# Minibinder variants against a bacterial plasmid stabilization protein

The target is a bacterial plasmid stabilization protein.

Target sequence: MRYLLSFLPEVEEDAVSAYVWYEEKYKGLGEEFLRAFYASTAEIARTPNLYPKIYKNFHRKLLKRFPYAVYFLIESGAVIVYGLFHCARNPYLIQEKINNRPS

Starting binder sequence: PTAEEKARAIIELQRKFNRFLTALFGNPDNPADALAQFSEAELREALRDAKEKSEKYRQNFFKGFIEALEIALARM

Structure prediction before any mutation:
Amino acid sequence: MRYLLSFLPEVEEDAVSAYVWYEEKYKGLGEEFLRAFYASTAEIARTPNLYPKIYKNFHRKLLKRFPYAVYFLIESGAVIVYGLFHCARNPYLIQEKINNRPS
Amino acid sequence: PTAEEKARAIIELQRKFNRFLTALFGNPDNPADALAQFSEAELREALRDAKEKSEKYRQNFFKGFIEALEIALARM
Repeated sequence: MRYLLSFLPEVEEDAVSAYVWYEEKYKGLGEEFLRAFYASTAEIARTPNLYPKIYKNFHRKLLKRFPYAVYFLIESGAVIVYGLFHCARNPYLIQEKINNRPS
Repeated sequence: PTAEEKARAIIELQRKFNRFLTALFGNPDNPADALAQFSEAELREALRDAKEKSEKYRQNFFKGFIEALEIALARM
């Protein structure tokens, strides 16, 4: 089965914030972060049901090399990325954020 | 360019090229065949945009995508 991949606009802001933070730590690290992020979303789109639900219908996948997780829904042959957050962030605040992001 | 500007350029192109990138990931063993489903005009526009943004922001992020586009166009 082929899954379409889409991203909520708020995820772009999530990704920009992370990129800027890593690039300030080391030149080029922001690009490595985005490569890890988009590689993970591509993996998700191939086999989205391999990643368990962690809250309501939201699934979560950890990035390689970076302490971030991708939050997504699966709807009618599509994967919709809802969030990209640091793993140390309060899970209840993450849940609140993704609940407030309209599809 | 600032770090934020570089990030937004990558993310904007990723969003614009989502259809092509989804097709590539859906057929990872034959990227040029995955792109054959798009028109020559669509592929040429994507190639131009990716090259221009890569030069403007001094990025190699889309190098593999550019290569796949060039192979697909050469087969048309």

All structures and binding effects here are model predictions, and experiments might show something different.

## Variant 1: A7M

Ala7, in the binder's first helix, rests against target Val16 and Tyr19. Following A7M, predicted binding is greatly reduced, and the starting design remains the current lead. The variant cannot be placed reliably on the target, so its contacts are unknown. Methionine is probably too long for the space that alanine fills.

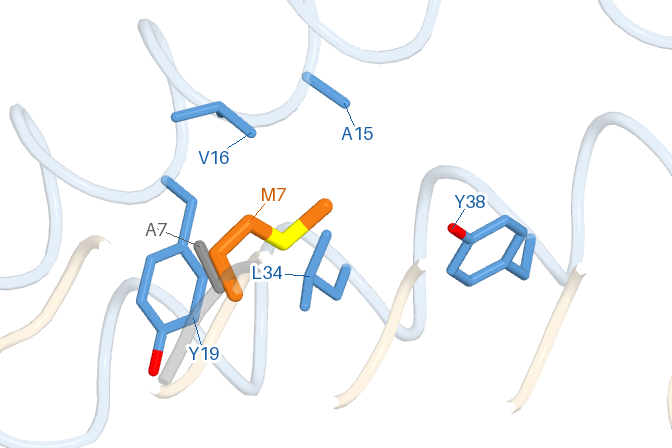
A7M near target Ala15, Val16, Tyr19, Leu34 and Tyr38, with the old side chain gray, the new one orange and target residues blue. Each close-up shows one of several predicted models, with close polar atoms joined by dashes; the text counts only contacts that most of the models share.

## Variant 2: Q14R+F25V

Binder Gln14 in helix 1 touches target Tyr38, and binder Phe25 in helix 2 touches target Ala42. When Q14R+F25V is introduced, the modelled complex is tighter, and this variant becomes the current lead. Arg14 keeps the Tyr38 contact, while Val25 meets target Ala42 and Arg46. Binder Ile11 also reaches target Leu34. The added packing may help, but neither mutation can be credited alone.

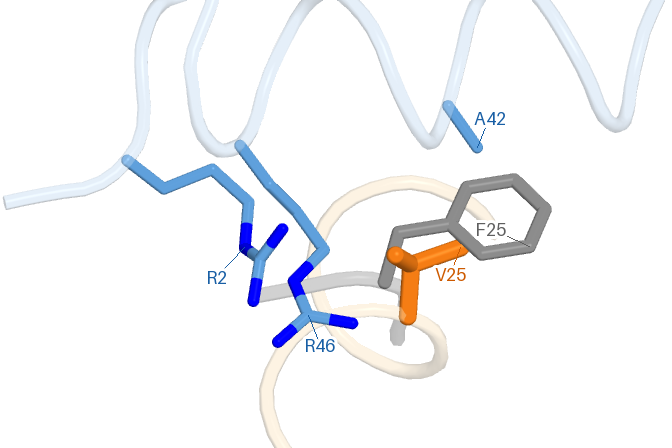
F25V beside target Arg2, Ala42 and Arg46.

## Variant 3: A7E+R14F

Binder Ala7 faces target Val16 and Tyr19, and binder Arg14 lies against target Tyr38. Incorporating A7E+R14F is expected to reduce affinity sharply, so both mutations are dropped. No dependable bound structure emerges. A larger, charged group in alanine's mostly nonpolar site is a plausible cause, although Phe14 may also contribute.

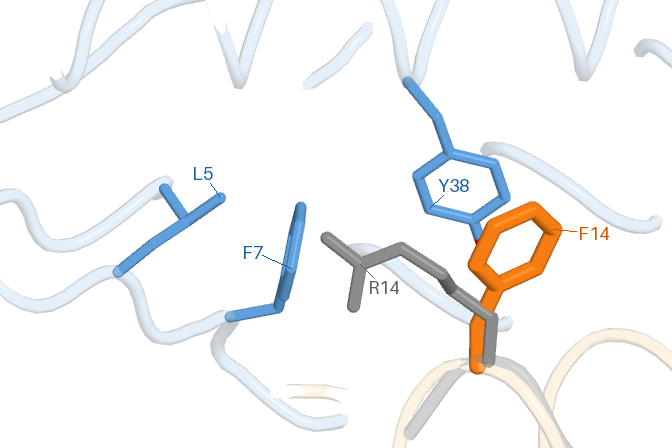
R14F near target Leu5, Phe7 and Tyr38, with the variant laid onto the earlier design's pose.

## Variant 4: V25F

This mutation restores phenylalanine where binder Val25 contacts target Ala42 and Arg46. The predicted binding verdict for V25F is steady, and the current lead keeps valine. Phe25 touches Ala42 but not Arg46, which suggests that the arginine contact adds little and that either hydrophobic side chain serves here.

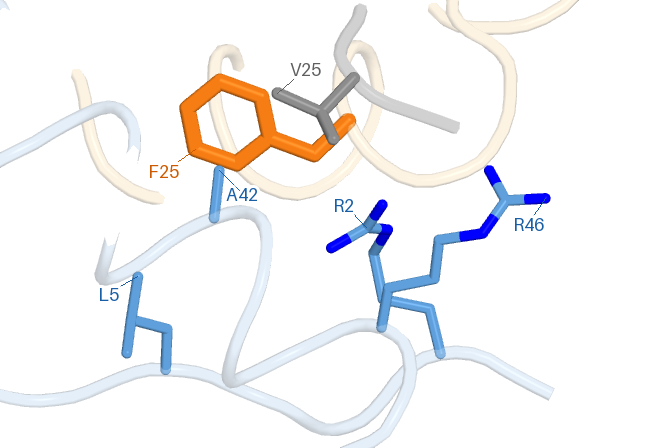
V25F with target Arg2, Leu5, Ala42 and Arg46.

## Variant 5: N18P

Asn18, in binder helix 2, forms a hydrogen bond to the backbone of Leu5 on a target strand. Following N18P, computed binding falls steeply, and the mutation is rejected. Pro18 makes no stable target contact. Despite some gains in helix 1, binder Ile11, Arg15 and Val25 each lose packing. Proline cannot donate a hydrogen bond and tends to distort helices, and either effect could explain the loss.

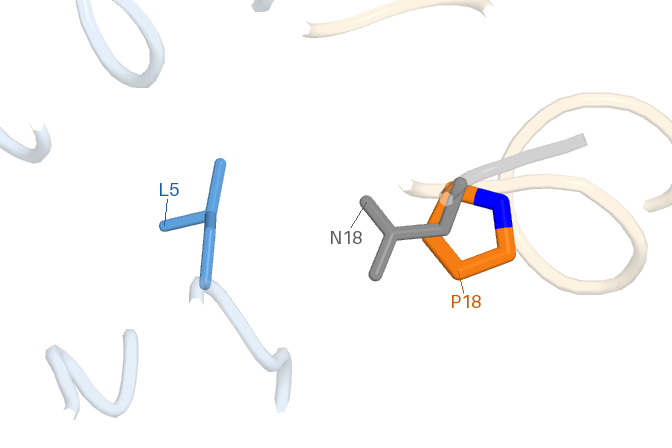
N18P next to target Leu5.

## Variant 6: N18P+N60D

Binder Asn18 bonds to target Leu5, while binder Asn60, in a loop, has a backbone hydrogen bond with target Arg35. When N18P+N60D is introduced, the predicted complex is much weaker, so the current lead stands. Pro18 again lacks a partner, Asp60 only grazes target Glu31 and Arg35, and binder Ile11 loses hydrophobic contacts. Since proline alone is already very costly, the effect of Asp60 is unresolved.

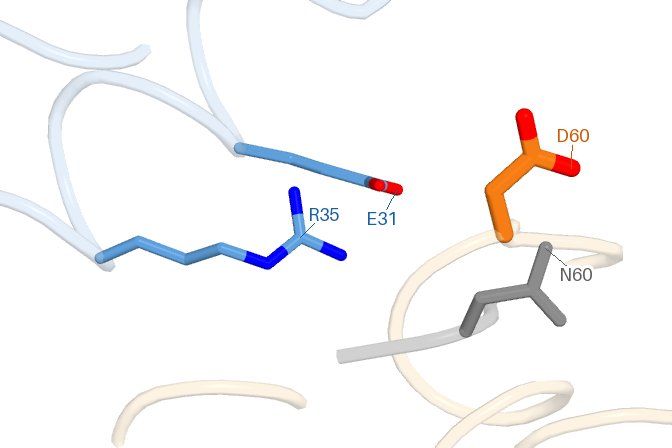
N60D near target Glu31 and Arg35.

## Variant 7: Q59L

Gln59 sits in the same binder loop and makes only glancing contact with target Glu31. Incorporating Q59L is predicted to boost affinity, making this the current lead. Leu59 is just as peripheral, so its own contacts do not explain the gain. Elsewhere, binder Ala3 and Ile10 reach target Tyr19 and binder Arg8 adds a salt bridge to target Glu12, while binder Ile11 loses packing. Leucine may act indirectly by shifting how the binder sits.

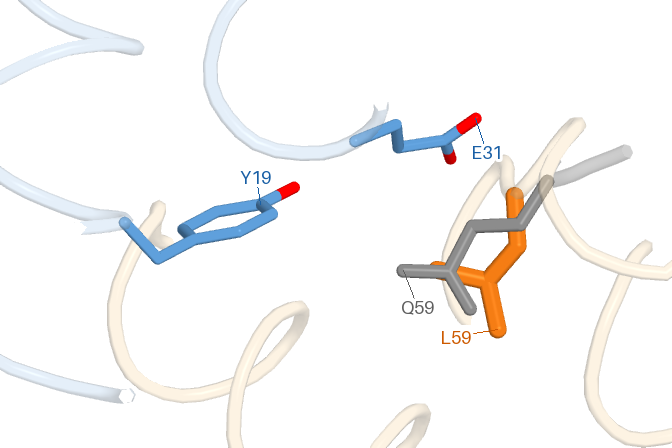
Q59L with target Tyr19 and Glu31.

## Variant 8: R14Q

Binder Arg14, which leans on target Tyr38, returns to glutamine. The computed verdict for R14Q is essentially unchanged binding, and arginine stays. Gln14 touches the same ring, so a positive charge seems unnecessary at this position.

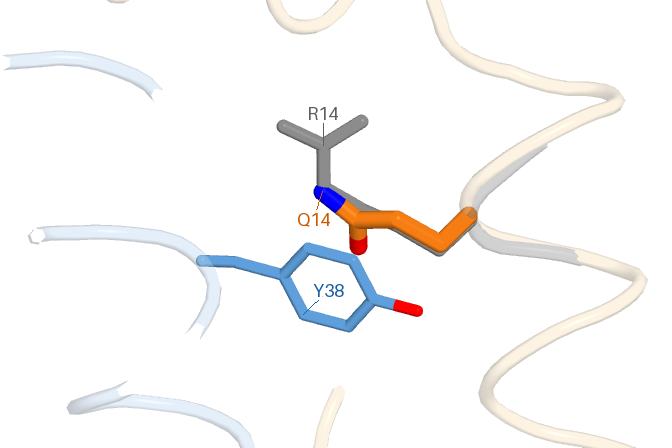
R14Q beside target Tyr38.

## Variant 9: E4M+K6L

Early in binder helix 1, Glu4 contacts target Val16 and Lys6 contacts target Tyr19. Following E4M+K6L, predicted binding is reduced, and the pair is set aside. Met4 reaches target Val16 and Val20, Leu6 stays on Tyr19, and binder Ile11 regains packing. However, binder Arg8 loses its salt bridge to target Glu12, and binder Asn60 loses a backbone hydrogen bond with target Glu31. The extra hydrophobic contact may not repay these polar losses.

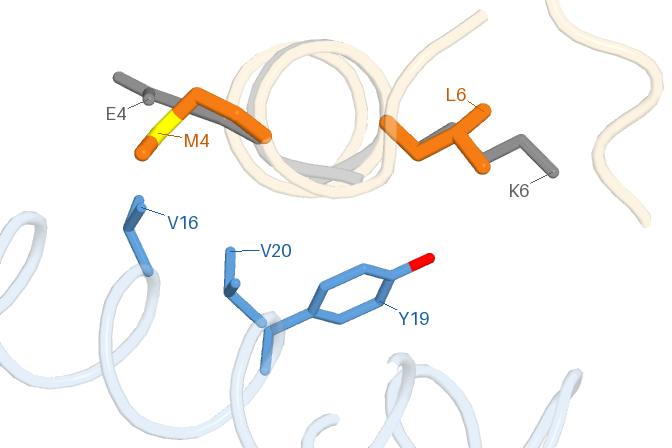
E4M+K6L near target Val16, Tyr19 and Val20.

## Variant 10: R14I

Here a branched, nonpolar residue replaces binder Arg14 against target Tyr38. When R14I is introduced, the modelled complex is about as tight as before, and the current lead is retained. Ile14 keeps the tyrosine contact, although binder Phe61 loses its own. Isoleucine's carbons can apparently stand in for the aliphatic stem of arginine.

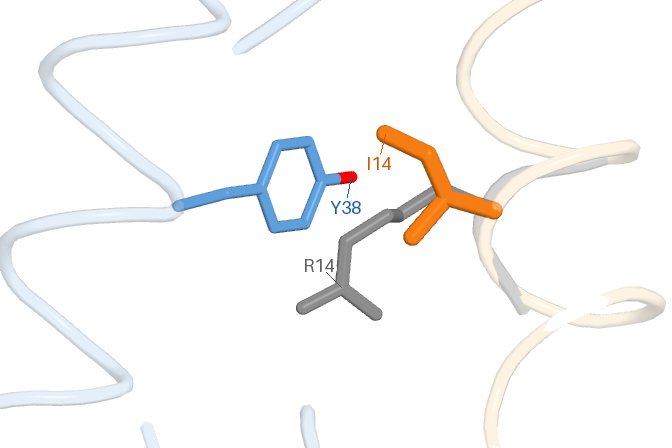
R14I beside target Tyr38.

## Variant 11: L59V+F61K

In the binder loop, Leu59 brushes target Glu31. Nearby Phe61 nestles against target Glu31, Leu34, Arg35 and Tyr38, with backbone hydrogen bonds to Glu31 and Arg35. Incorporating L59V+F61K is expected to cut affinity severely, and neither mutation is kept. Val59 remains marginal, while Lys61 only skims Glu31, Leu34 and Arg35. Exchanging a well-packed ring for a flexible, charged chain is the likelier cause, though it is not tested alone.

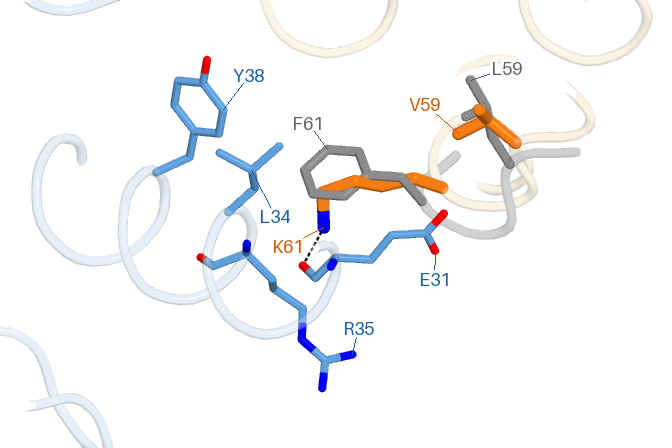
L59V+F61K with target Glu31, Leu34, Arg35 and Tyr38.

## Variant 12: R14A

This mutation trims binder Arg14, the neighbor of target Tyr38, to a methyl side chain. The verdict for R14A is worsened predicted binding, so arginine remains. Ala14 still touches Tyr38, and binder Val25 gains contact with target Ala42. Because glutamine and isoleucine both match arginine here, alanine probably covers too little of the ring.

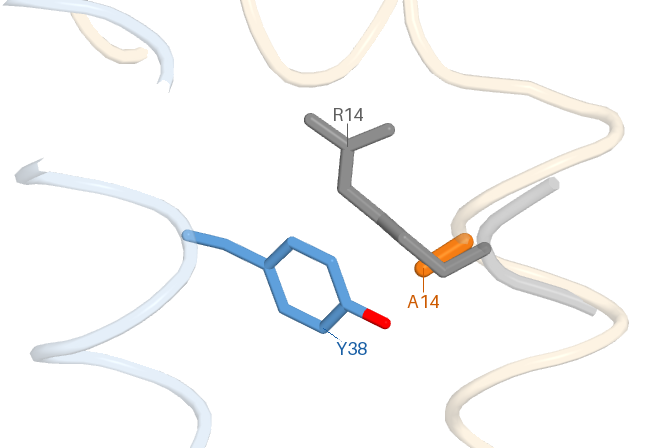
R14A beside target Tyr38.

## Variant 13: R14Q+K56E

Binder Arg14 contacts target Tyr38, whereas Lys56 in binder helix 4 has no consistent target partner. Following R14Q+K56E, computed binding is essentially unaltered, and the current lead holds. Gln14 again meets Tyr38, and Glu56 stays off the interface, which likely explains why the charge reversal is tolerated.

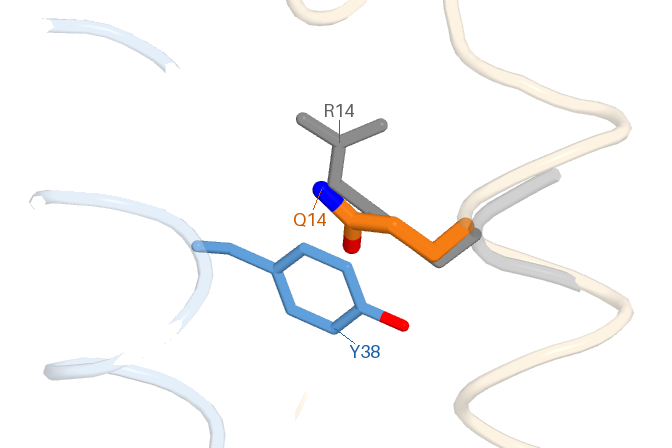
The R14Q mutation of this pair, with target Tyr38.

## Variant 14: R8F+F61V

Binder Arg8 forms salt bridges with target Glu12 and Glu13 and touches target Val16. Binder Phe61 lies on target Glu31, Leu34, Arg35 and Tyr38. When R8F+F61V is introduced, the predicted complex is far weaker, and both mutations are discarded. Phe8 touches Glu12 and Val16 but cannot form salt bridges, and Val61 retains only a backbone hydrogen bond to Glu31. Charge pairing and aromatic packing disappear together, so either or both could be responsible.

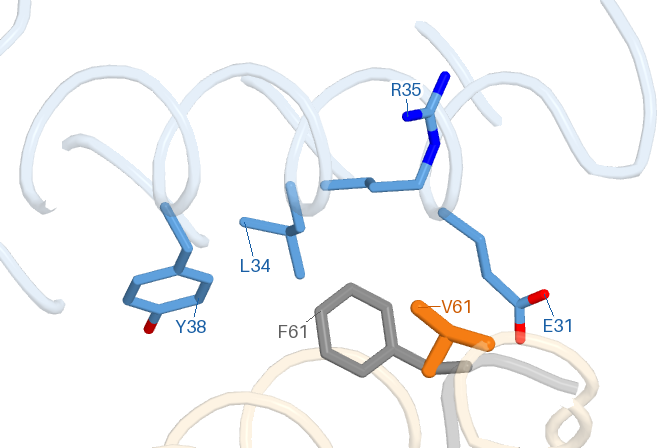
F61V with target Glu31, Leu34, Arg35 and Tyr38.

## Variant 15: L24Y+V25F

In the current lead, neither Leu24 nor Val25 of binder helix 2 holds a lasting target contact. Incorporating L24Y+V25F is predicted to raise affinity, and this variant takes over as the current lead. Tyr24 stays off the target, but Phe25 now lies against target Arg35, Tyr38 and Ala39. Binder Ile11 regains target Ala15 and Val16, and binder Arg14 reaches target Phe7, while the contacts gained with Q59L disappear.

V25F alone is neutral in variant 4, so the ring's value may depend on its surroundings, including Tyr24 or Leu59. The separate contributions are unknown.

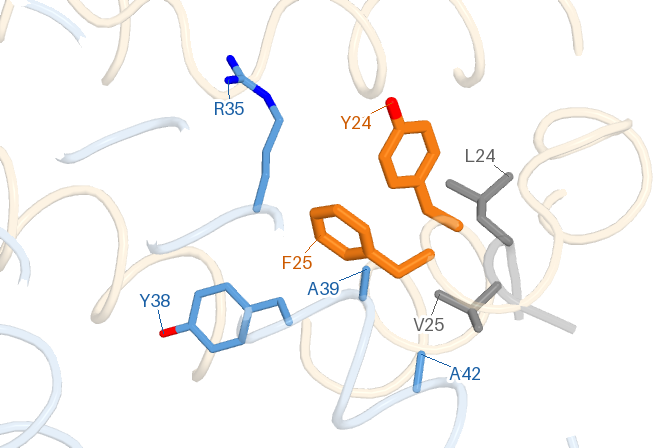
L24Y+V25F near target Arg35, Tyr38, Ala39 and Ala42, with the old binder laid onto the new pose.

## Variant 16: A7L

Binder Ala7 still sits against target Val16 and Tyr19. For A7L, the modelled verdict is much worse binding, and alanine is kept. Leu7 touches both residues and adds target Leu34, but binder Lys6, Arg8 and Ile11 lose packing with target Tyr19, Val16 and Ala15, respectively. The larger side chain probably wedges the helix away, consistent with the methionine and glutamate variants.

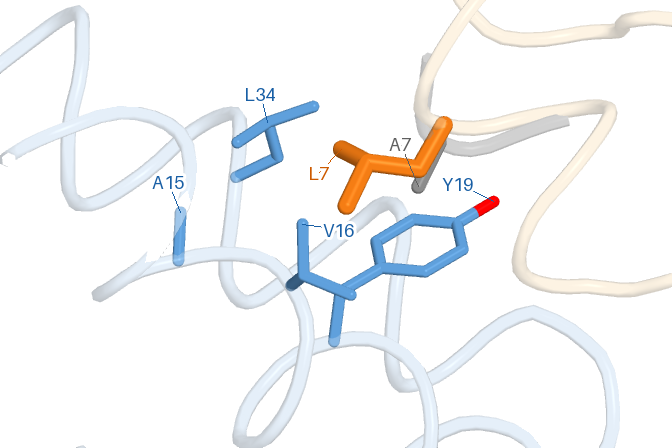
A7L among target Ala15, Val16, Tyr19 and Leu34.

## Variant 17: I71T

Ile71, in binder helix 5, has no regular contact with the target. Following I71T, predicted binding is about the same, and the mutation is not carried forward. Thr71 also lies outside the interface, which probably accounts for the lack of effect.

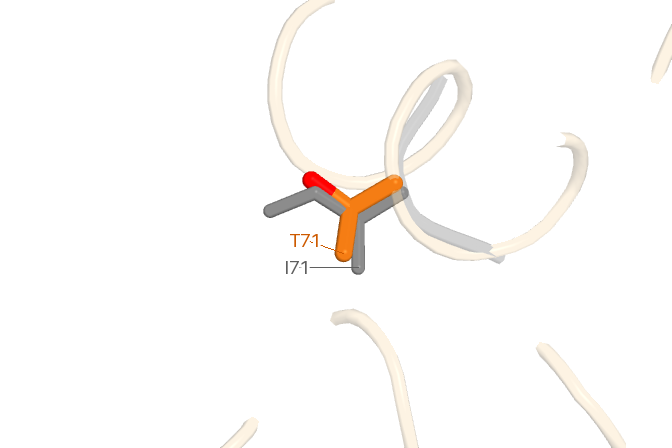
I71T, with no target residue close enough to be drawn.

## The overall best design

Variant 15 ranks highest, with far better predicted binding than the start. It carries Q14R+L24Y+Q59L, and position 25 is back to its original phenylalanine.

Final binder sequence: PTAEEKARAIIELRRKFNRFLTAYFGNPDNPADALAQFSEAELREALRDAKEKSEKYRLNFFKGFIEALEIALARM

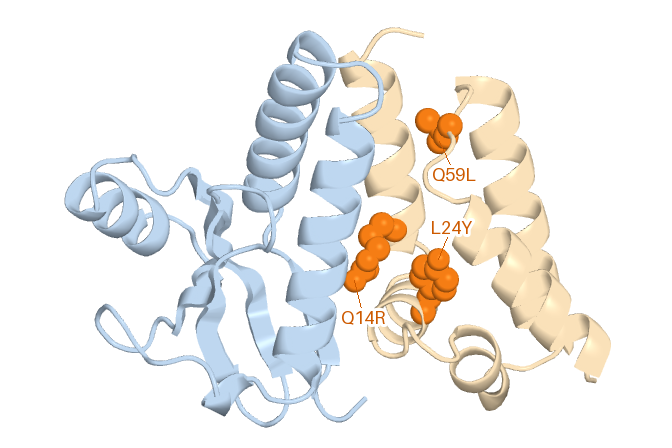
The whole final complex, with the target pale blue, the binder pale orange and side chains that differ from the start as orange spheres.

## What this target wants from a binder

The predictions favor a first helix that lies close to the target, with a small alanine at binder position 7 facing target Val16 and Tyr19. In the best model, binder Ile10 and Ile11 add hydrophobic packing, while binder Arg8 and Arg15 pair with target Glu13 and Glu12. Against target Tyr38, binder position 14 does about equally well with arginine, glutamine or isoleucine.

Beyond that helix, the favored binder keeps Asn18 for its hydrogen bond to the target Leu5 backbone, and an aromatic Phe61 against target Glu31, Leu34, Arg35 and Tyr38. The evidence for Arg8 and Phe61 comes only from paired mutations. The models also prefer binder Leu59, probably for an indirect effect, and Tyr24 together with Phe25.

The predictions argue against bulk at binder position 7, alanine at 14, proline at 18, removal of the ring at 61, and making positions 4 and 6 hydrophobic together. A new contact seems worthwhile only when it outweighs those it displaces.